Q: What is the target, and where does the binder sit on it?

A: It is a DUF669 domain-containing protein. The site combines beta strands with a neighboring loop, and a 63-residue minibinder meets it with helices and a short strand. All structures here are modeled, so every effect on binding is a prediction rather than a measurement.

Q: Here is the target sequence: MPNFGQFGNATPDTEKERAMVVTGFSDFTDDDFKDKGGLFDPIPKGRYHFVVYDCQTSFTKKDNTLMKTILMDIHHEDGRTTRLTDYLVYKSNQKWKFACFFDAIGLGDALKENGIGGADDPLWTTAVGQEGDFEVDNETSERNGRQTTRNVIKKYYKPER

And here is the starting binder: MTLAEFLDLGVKLGFENFTVNEADLSDEDKADLAEFSALPPENFDAARDEFERRVRARAARRR

Backbone model:
């Protein structure tokens, strides 16, 4: 029995370039053999260099506690960009994470010297555009009865001297 | 739609990681993301699931 994709493909593509039928392929390059990965496929675990794209004010769903949503971009050598999200929650037991994050982006001394206030502290503005390294790993979870794997940030690395 | 705009809308819709090469984005992916991210936030959970389903289906067609 043919794939349902064949059946569903009959209607939608009047606006796209039509694929040309070919008699064969030539001129293969290394790029033709690369696994491109999908939009939602996790990147391999490892150490990556990131740029802070934005720090957005938000609140936890459970108890409406102030937090910062940190958006960080990895610009891969192959031209892909991965945006990962982390969260810094204003609770006393999360102080270590604030320290690790700001240290990783070169603002550890400023944090130590001045502390950090709430959502409008100038350190949040200063953080945008800064760079650091973090360890990215995979975490498997269930959603809607399906097992899914997503990237998680395991730790931030201290800057090299 | 630029790559930066695409990534911003993905975050708005609630995706926590995207990996994208701008050359590989289809016009349909861009249009769907724009449409879904304009929905009321109470619809975002369902919108994310449908967006992901469509993106994966289009990618599977290309393989």
């Amino acid at each position: 029995m043919p794939n349902f994709g064949q059946f569903g493909n009959a209607t939608p593509d009047t606006e796209k370039e039509r694929a040309m039928v070919v008699t064969g392929f030539s001129d293969f390059t290394d790029d033709d053999f690369k696994d491109k990965g999908g939009l939602f496929d996790p990147i391999p675990k490892g150490r990556y260099h990131f740029v802070v794209y934005d720090c957005q004010t938000s609140f936890t769903k459970k108890d409406n506690t102030l937090m910062k949503t940190i958006l960080m971009d990895i610009h891969h050598e192959d031209g892909r960009t991965t945006r990962l999200t982390d969260y810094l929650v204003y609770k006393s037991n999360q102080k270590w994470k604030f320290a690790c994050f700001f240290d990783a982006i070169g603002l550890g001394d400023a944090l130590k010297e001045n502390g950090i206030g709430g959502a409008d502290d100038p350190l949040w503005t200063t953080a945008v555009g800064q760079e650091g390294d973090f360890e990215v790993d995979n975490e498997t979870s269930e959603r809607n009865g399906r097992q899914t794997t997503r990237n998680v940030i395991k730790k931030y690395y201290k800057p090299e001297r | 739609m630029t790559l930066a705009e695409f990534l911003d809308l993905g975050v708005k819709l609630g995706f926590e990681n995207f990996t994208v090469n701008e050359a590989d984005l289809s016009d349909e992916d861009k249009a769907d993301l724009a449409e879904f991210s304009a929905l009321p936030p109470e619809n975002f959970d369902a919108a994310r699931d449908e967006f992901e389903r469509r993106v994966r289906a289009r990618a599977a067609r290309r393989r």

What holds them together?

A: The binder's strand, F18 to V20, forms backbone hydrogen bonds with target L39, T81 and R83. Its first helix lies against target Y53, L71 and R83, and its third covers target L39 and F40. This design starts as the incumbent, the best so far, from which each candidate is made.

Q: What does the replacement F18Y do?

A: It is predicted to impair binding. In the binder's strand, F18 rests against target L39 and F40 while its backbone bonds to target R83. With tyrosine, the binder cannot be placed reliably. The only addition is a hydroxyl, which may be too polar or bulky for these greasy neighbors.

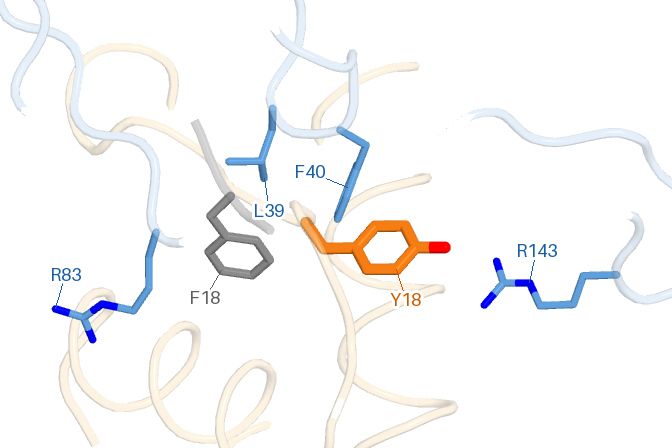
F18Y is overlaid on the earlier pose near target L39, F40 and R83, with the old side chain gray, the new one orange and target residues blue. Here and below, any dashes link polar atoms that lie close in one sampled model; only those that persist from model to model count as bonds in the text.

Q: What about F18Y/V20I/D27E?

A: Predicted binding is reduced, and the pose is uncertain. Binder V20 normally touches target L39 from the strand, while D27, in the second helix, has no steady partner. Enlarging both fails to rescue the tyrosine, though their own effects remain unknown.

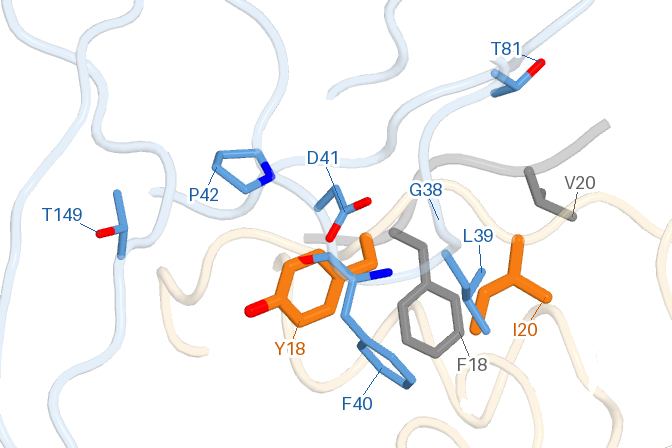
F18Y/V20I is overlaid on the earlier pose beside target L39, F40 and T81.

Q: How does T19Q/E28W/E52Y fare?

A: Computed binding goes down. In the incumbent, T19 hydrogen-bonds to target T82 and leans on target R80, E52 meets target F40, and E28 has no lasting contact. The candidate has no dependable pose. Glutamine may be too long to preserve threonine's bond, but any of these replacements could be responsible.

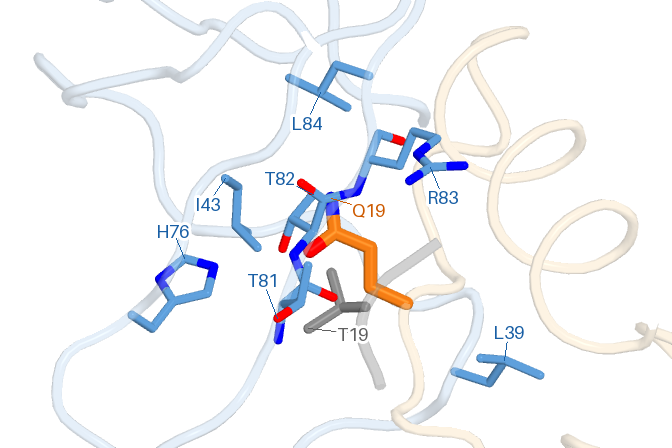
T19Q is overlaid on the earlier pose among target L39, T81, T82 and R83.

Q: And F15Q/F18S/E52Y?

A: Predicted affinity is lower. Binder F15, in a loop, joins F18 and E52 around target F40, and no clear arrangement emerges once they change. Trading two phenyl rings for polar groups plausibly removes hydrophobic cover, although the effects cannot be separated.

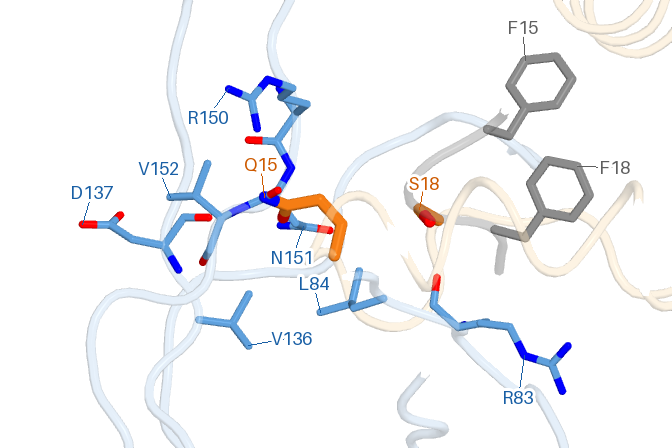
F15Q/F18S is overlaid on the earlier pose with target R83, L84, R150 and N151.

Q: What happens with F18D alone?

A: It is predicted to impair binding. The ring against target L39 and F40 gives way to a short, charged side chain, and the binder's placement becomes doubtful. Taken with tyrosine and the serine combination, this suggests that the position prefers a wholly nonpolar group.

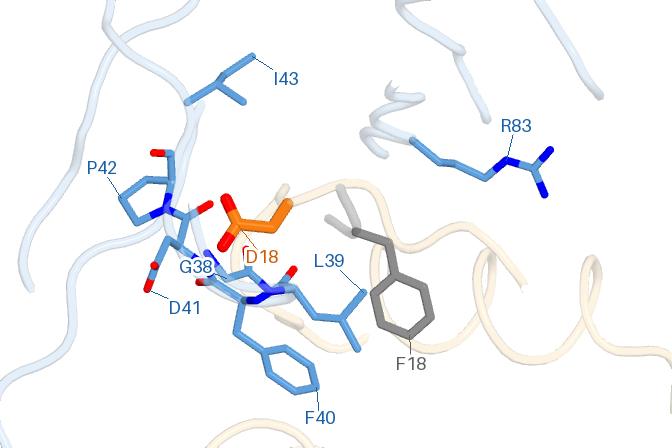
F18D is overlaid on the earlier pose near target L39, F40 and D41.

Q: What does L25I do?

A: Predicted binding is essentially unchanged, so the incumbent stays. Binder L25 sits in a loop without steady target contact, and isoleucine just grazes target L39. The pose shifts, and binder D49 loses its salt bridge to target R143, with little net effect.

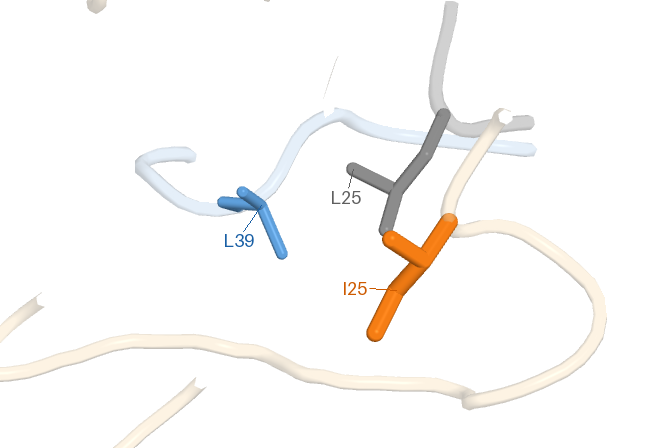
L25I is shown with target L39.

Q: And D49E?

A: Computed binding stays about level, and the replacement is not kept. The longer acid in the binder's third helix gives up the bridge to target R143 and finds no regular partner as the pose moves. As with L25I, that bridge appears dispensable.

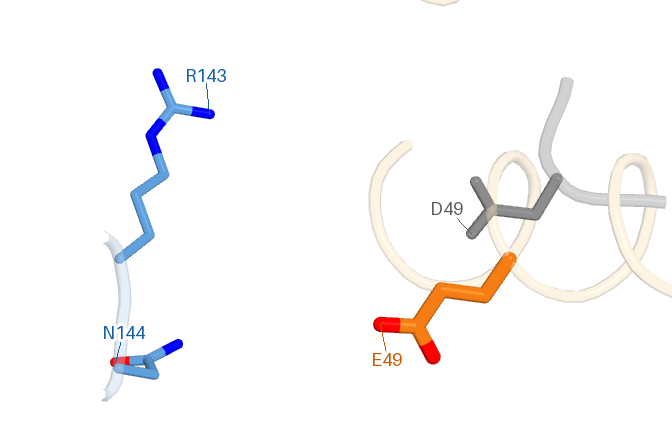
D49E is shown near target R143 and N144.

Q: How does L7D compare with the incumbent?

A: Predicted affinity is lower. L7, on the binder's first helix, lies against target R83. Aspartate might seem a natural partner for arginine, yet it yields no trustworthy pose. Arginine also has a hydrocarbon stem, which leucine probably covers better than a short acid can.

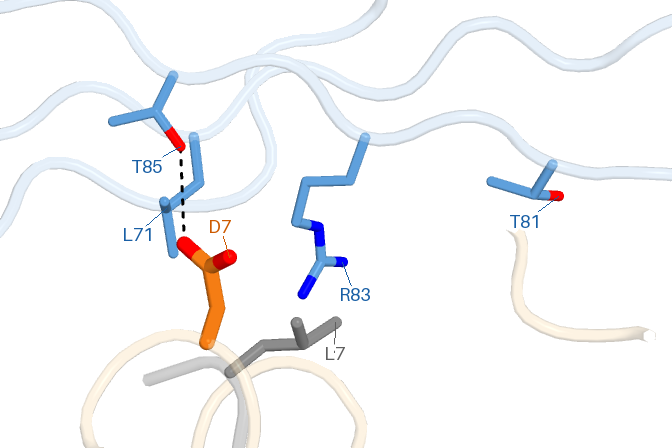
L7D is shown with target L71, T81, R83 and T85.

Q: What about V11E?

A: Computed binding goes down. One helical turn along the binder, V11 nestles against target L71 and R83, whereas glutamate leaves the placement unresolved. The likely cost is burying a charge beside leucine, which a nearby arginine need not repay.

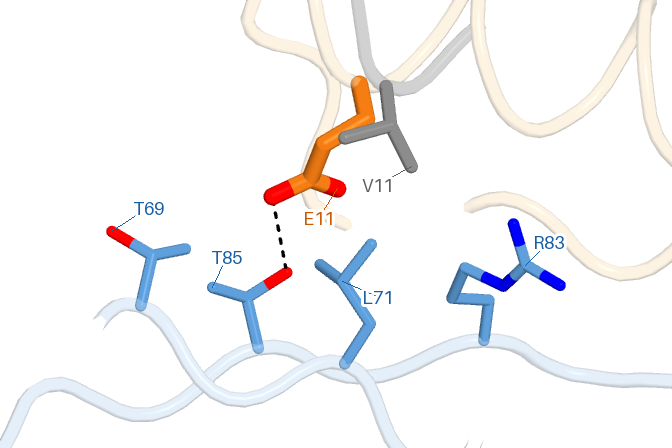
V11E is shown with target T69, L71, R83 and T85.

Q: What comes of D8V/E16D/R56F?

A: Predicted binding is reduced. Binder D8 hydrogen-bonds to target Y53 and pairs with target R83, binder E16 bonds to target Y87, and binder R56 pairs with target D41. Valine and phenylalanine cannot form those salt bridges, and aspartate has less reach than glutamate. Without a reliable new pose, it is unclear which change matters.

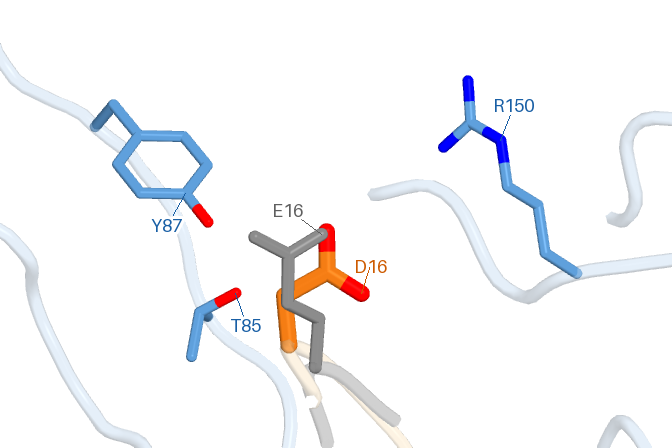
E16D is shown near target T85, Y87 and R150.

Q: And E16P?

A: Predicted binding is greatly improved, and this candidate becomes the incumbent. The binder's loop gives up glutamate's hydrogen bond to target Y87, and proline settles against target T148. Binder N17 gains contact with target D41 and P42, and binder L7 with target T81.

There are losses too: binder V11 leaves target L71, binder F18 leaves target F40, and binder D49 no longer bridges to target R143. Proline restricts the backbone, so it may hold the loop leading into the strand in a shape that fits better overall.

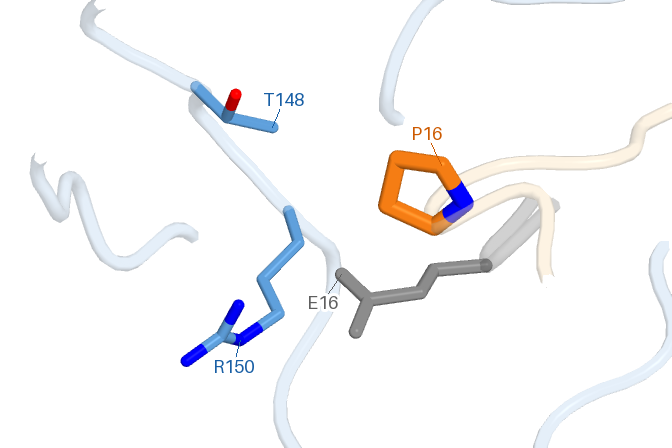
E16P is shown near target T148 and R150, with the old binder overlaid on the new pose.

Q: With P16 carried forward, what does V55S do?

A: Computed binding goes down sharply. V55, in the binder's third helix, touches target F40, and serine still does. The pose shifts, adding contacts from binder V11, P16 and R56 to target L71, R150 and D41, respectively. These gains do not explain the drop. A small polar side chain is probably a poor substitute for valine against an aromatic ring.

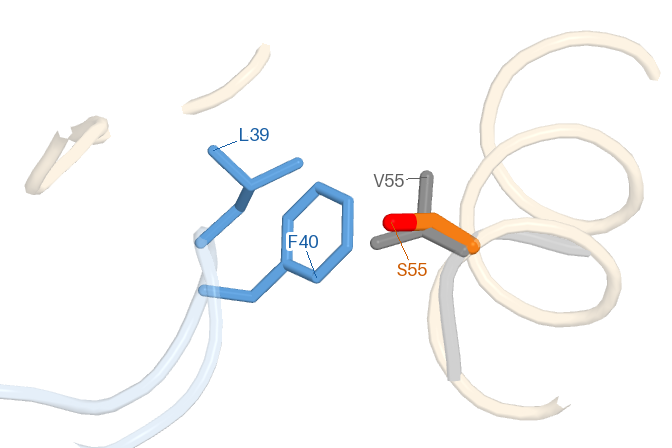
V55S is shown beside target L39 and F40, with the old binder overlaid on the new pose.

Q: How about D8F/F15D/N21D?

A: Predicted affinity is far lower. In the incumbent, D8 bonds to target Y53 and R83, F15 meets target F40, and N21, just past the strand, rests on target R80. The candidate has no convincing pose. Losing a salt bridge and putting charge beside a phenyl ring are both plausible causes, but neither is isolated.

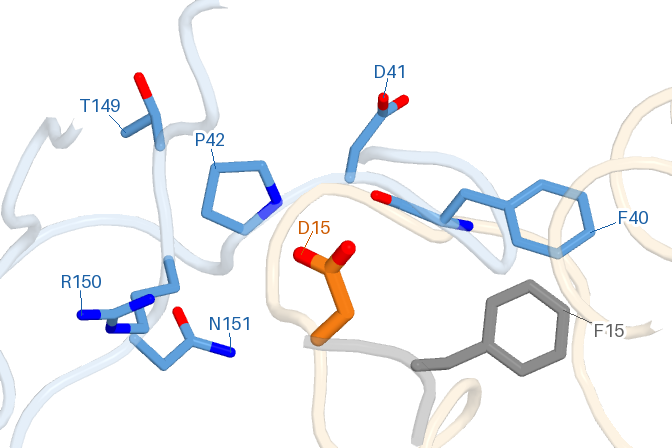
F15D is overlaid on the earlier pose near target F40, D41, P42 and R150.

Q: And F18Y/N21T/F51L?

A: This combination is predicted to impair binding severely. Binder F18 contacts target L39 and R83, binder N21 meets target R80, and F51, in the binder's third helix, lies against target F40. The new contacts are too uncertain to read. Tyrosine is already unfavorable alone in the starting design, and leucine may cover less of the target's ring, but their shares are unknown.

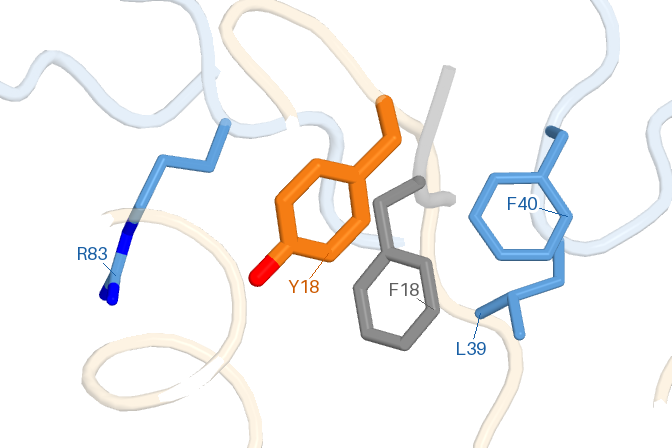
F18Y is shown with target L39, F40 and R83.

Q: What does A34R/A38K/R61A do?

A: Predicted binding is improved, making this the new incumbent. Positions 34 and 38 lie in the binder's second helix and 61 in its third, and none holds a steady target contact before or after. The contacts therefore do not explain the gain. Altered surface charge or helix stability might contribute, and the credit belongs to the set.

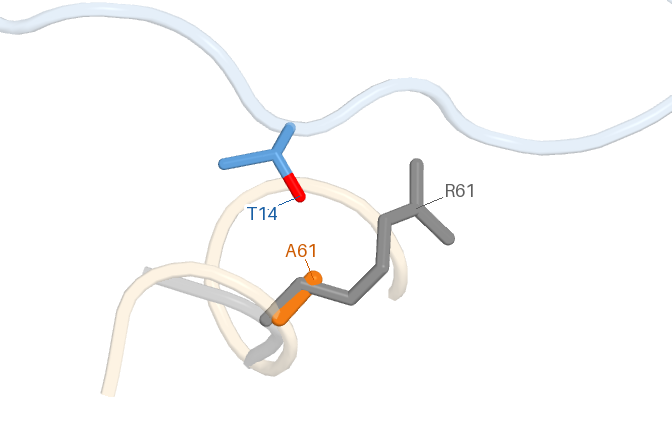
R61A is shown with target T14, with the old binder overlaid on the new pose.

Q: What about E28Y on that incumbent?

A: Predicted binding is greatly reduced. E28, in the binder's second helix, only brushes target N9. Tyrosine lies against target A10 and P12, and binder P16 gains contact with target R150. Added contact does not account for the loss, though the ring may favor an awkward arrangement of the target's N-terminal stretch.

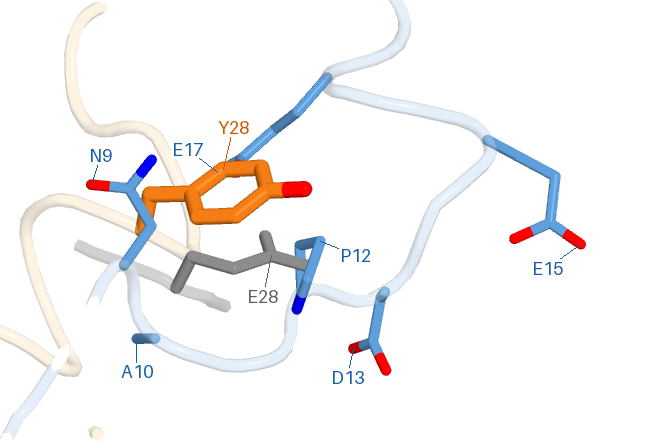
E28Y is shown near target N9, A10 and P12.

Q: Which design comes out best overall?

A: The one carrying E16P/A34R/A38K/R61A, with far higher predicted affinity than the start and a confidently modeled interface. Its sequence is: MTLAEFLDLGVKLGFPNFTVNEADLSDEDKADLREFSKLPPENFDAARDEFERRVRARAAARR

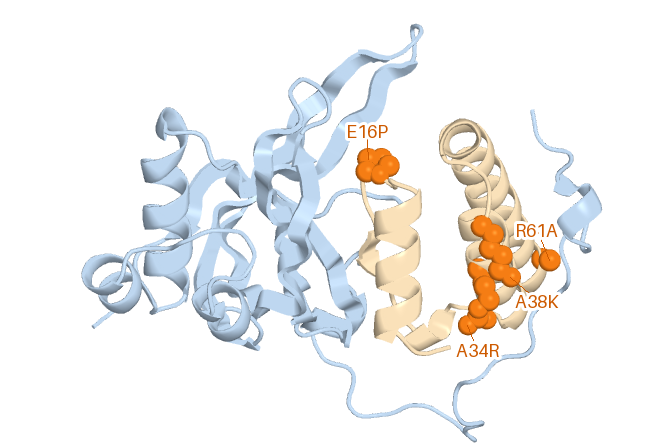
The whole final complex shows the target in pale blue and the binder in pale orange, with the E16P/A34R/A38K/R61A side chains as orange spheres.

Q: What does this target want from a binder?

A: The predictions favor nonpolar cover for the target's loop: binder F18 and V20 against target L39, and binder F15, F51 and V55 around target F40. They also favor nonpolar L7 and V11 on the binder beside target R83, with binder D8 supplying the countercharge. Single replacements support this at positions 7, 11, 18 and 55, while the rest relies on contacts and combined changes.

The favored binder keeps backbone bonds from T19 and V20 to target L39 and T81, plus a hydrogen bond from T19 to target T82. Proline at 16 meets target T148, and the adjacent N17 bonds to the target backbone at T149 and N151.

The predictions argue against acids at binder positions 7, 11 and 18, tyrosine at 18 or 28, and serine at 55. Extra contacts alone are a poor guide to computed binding.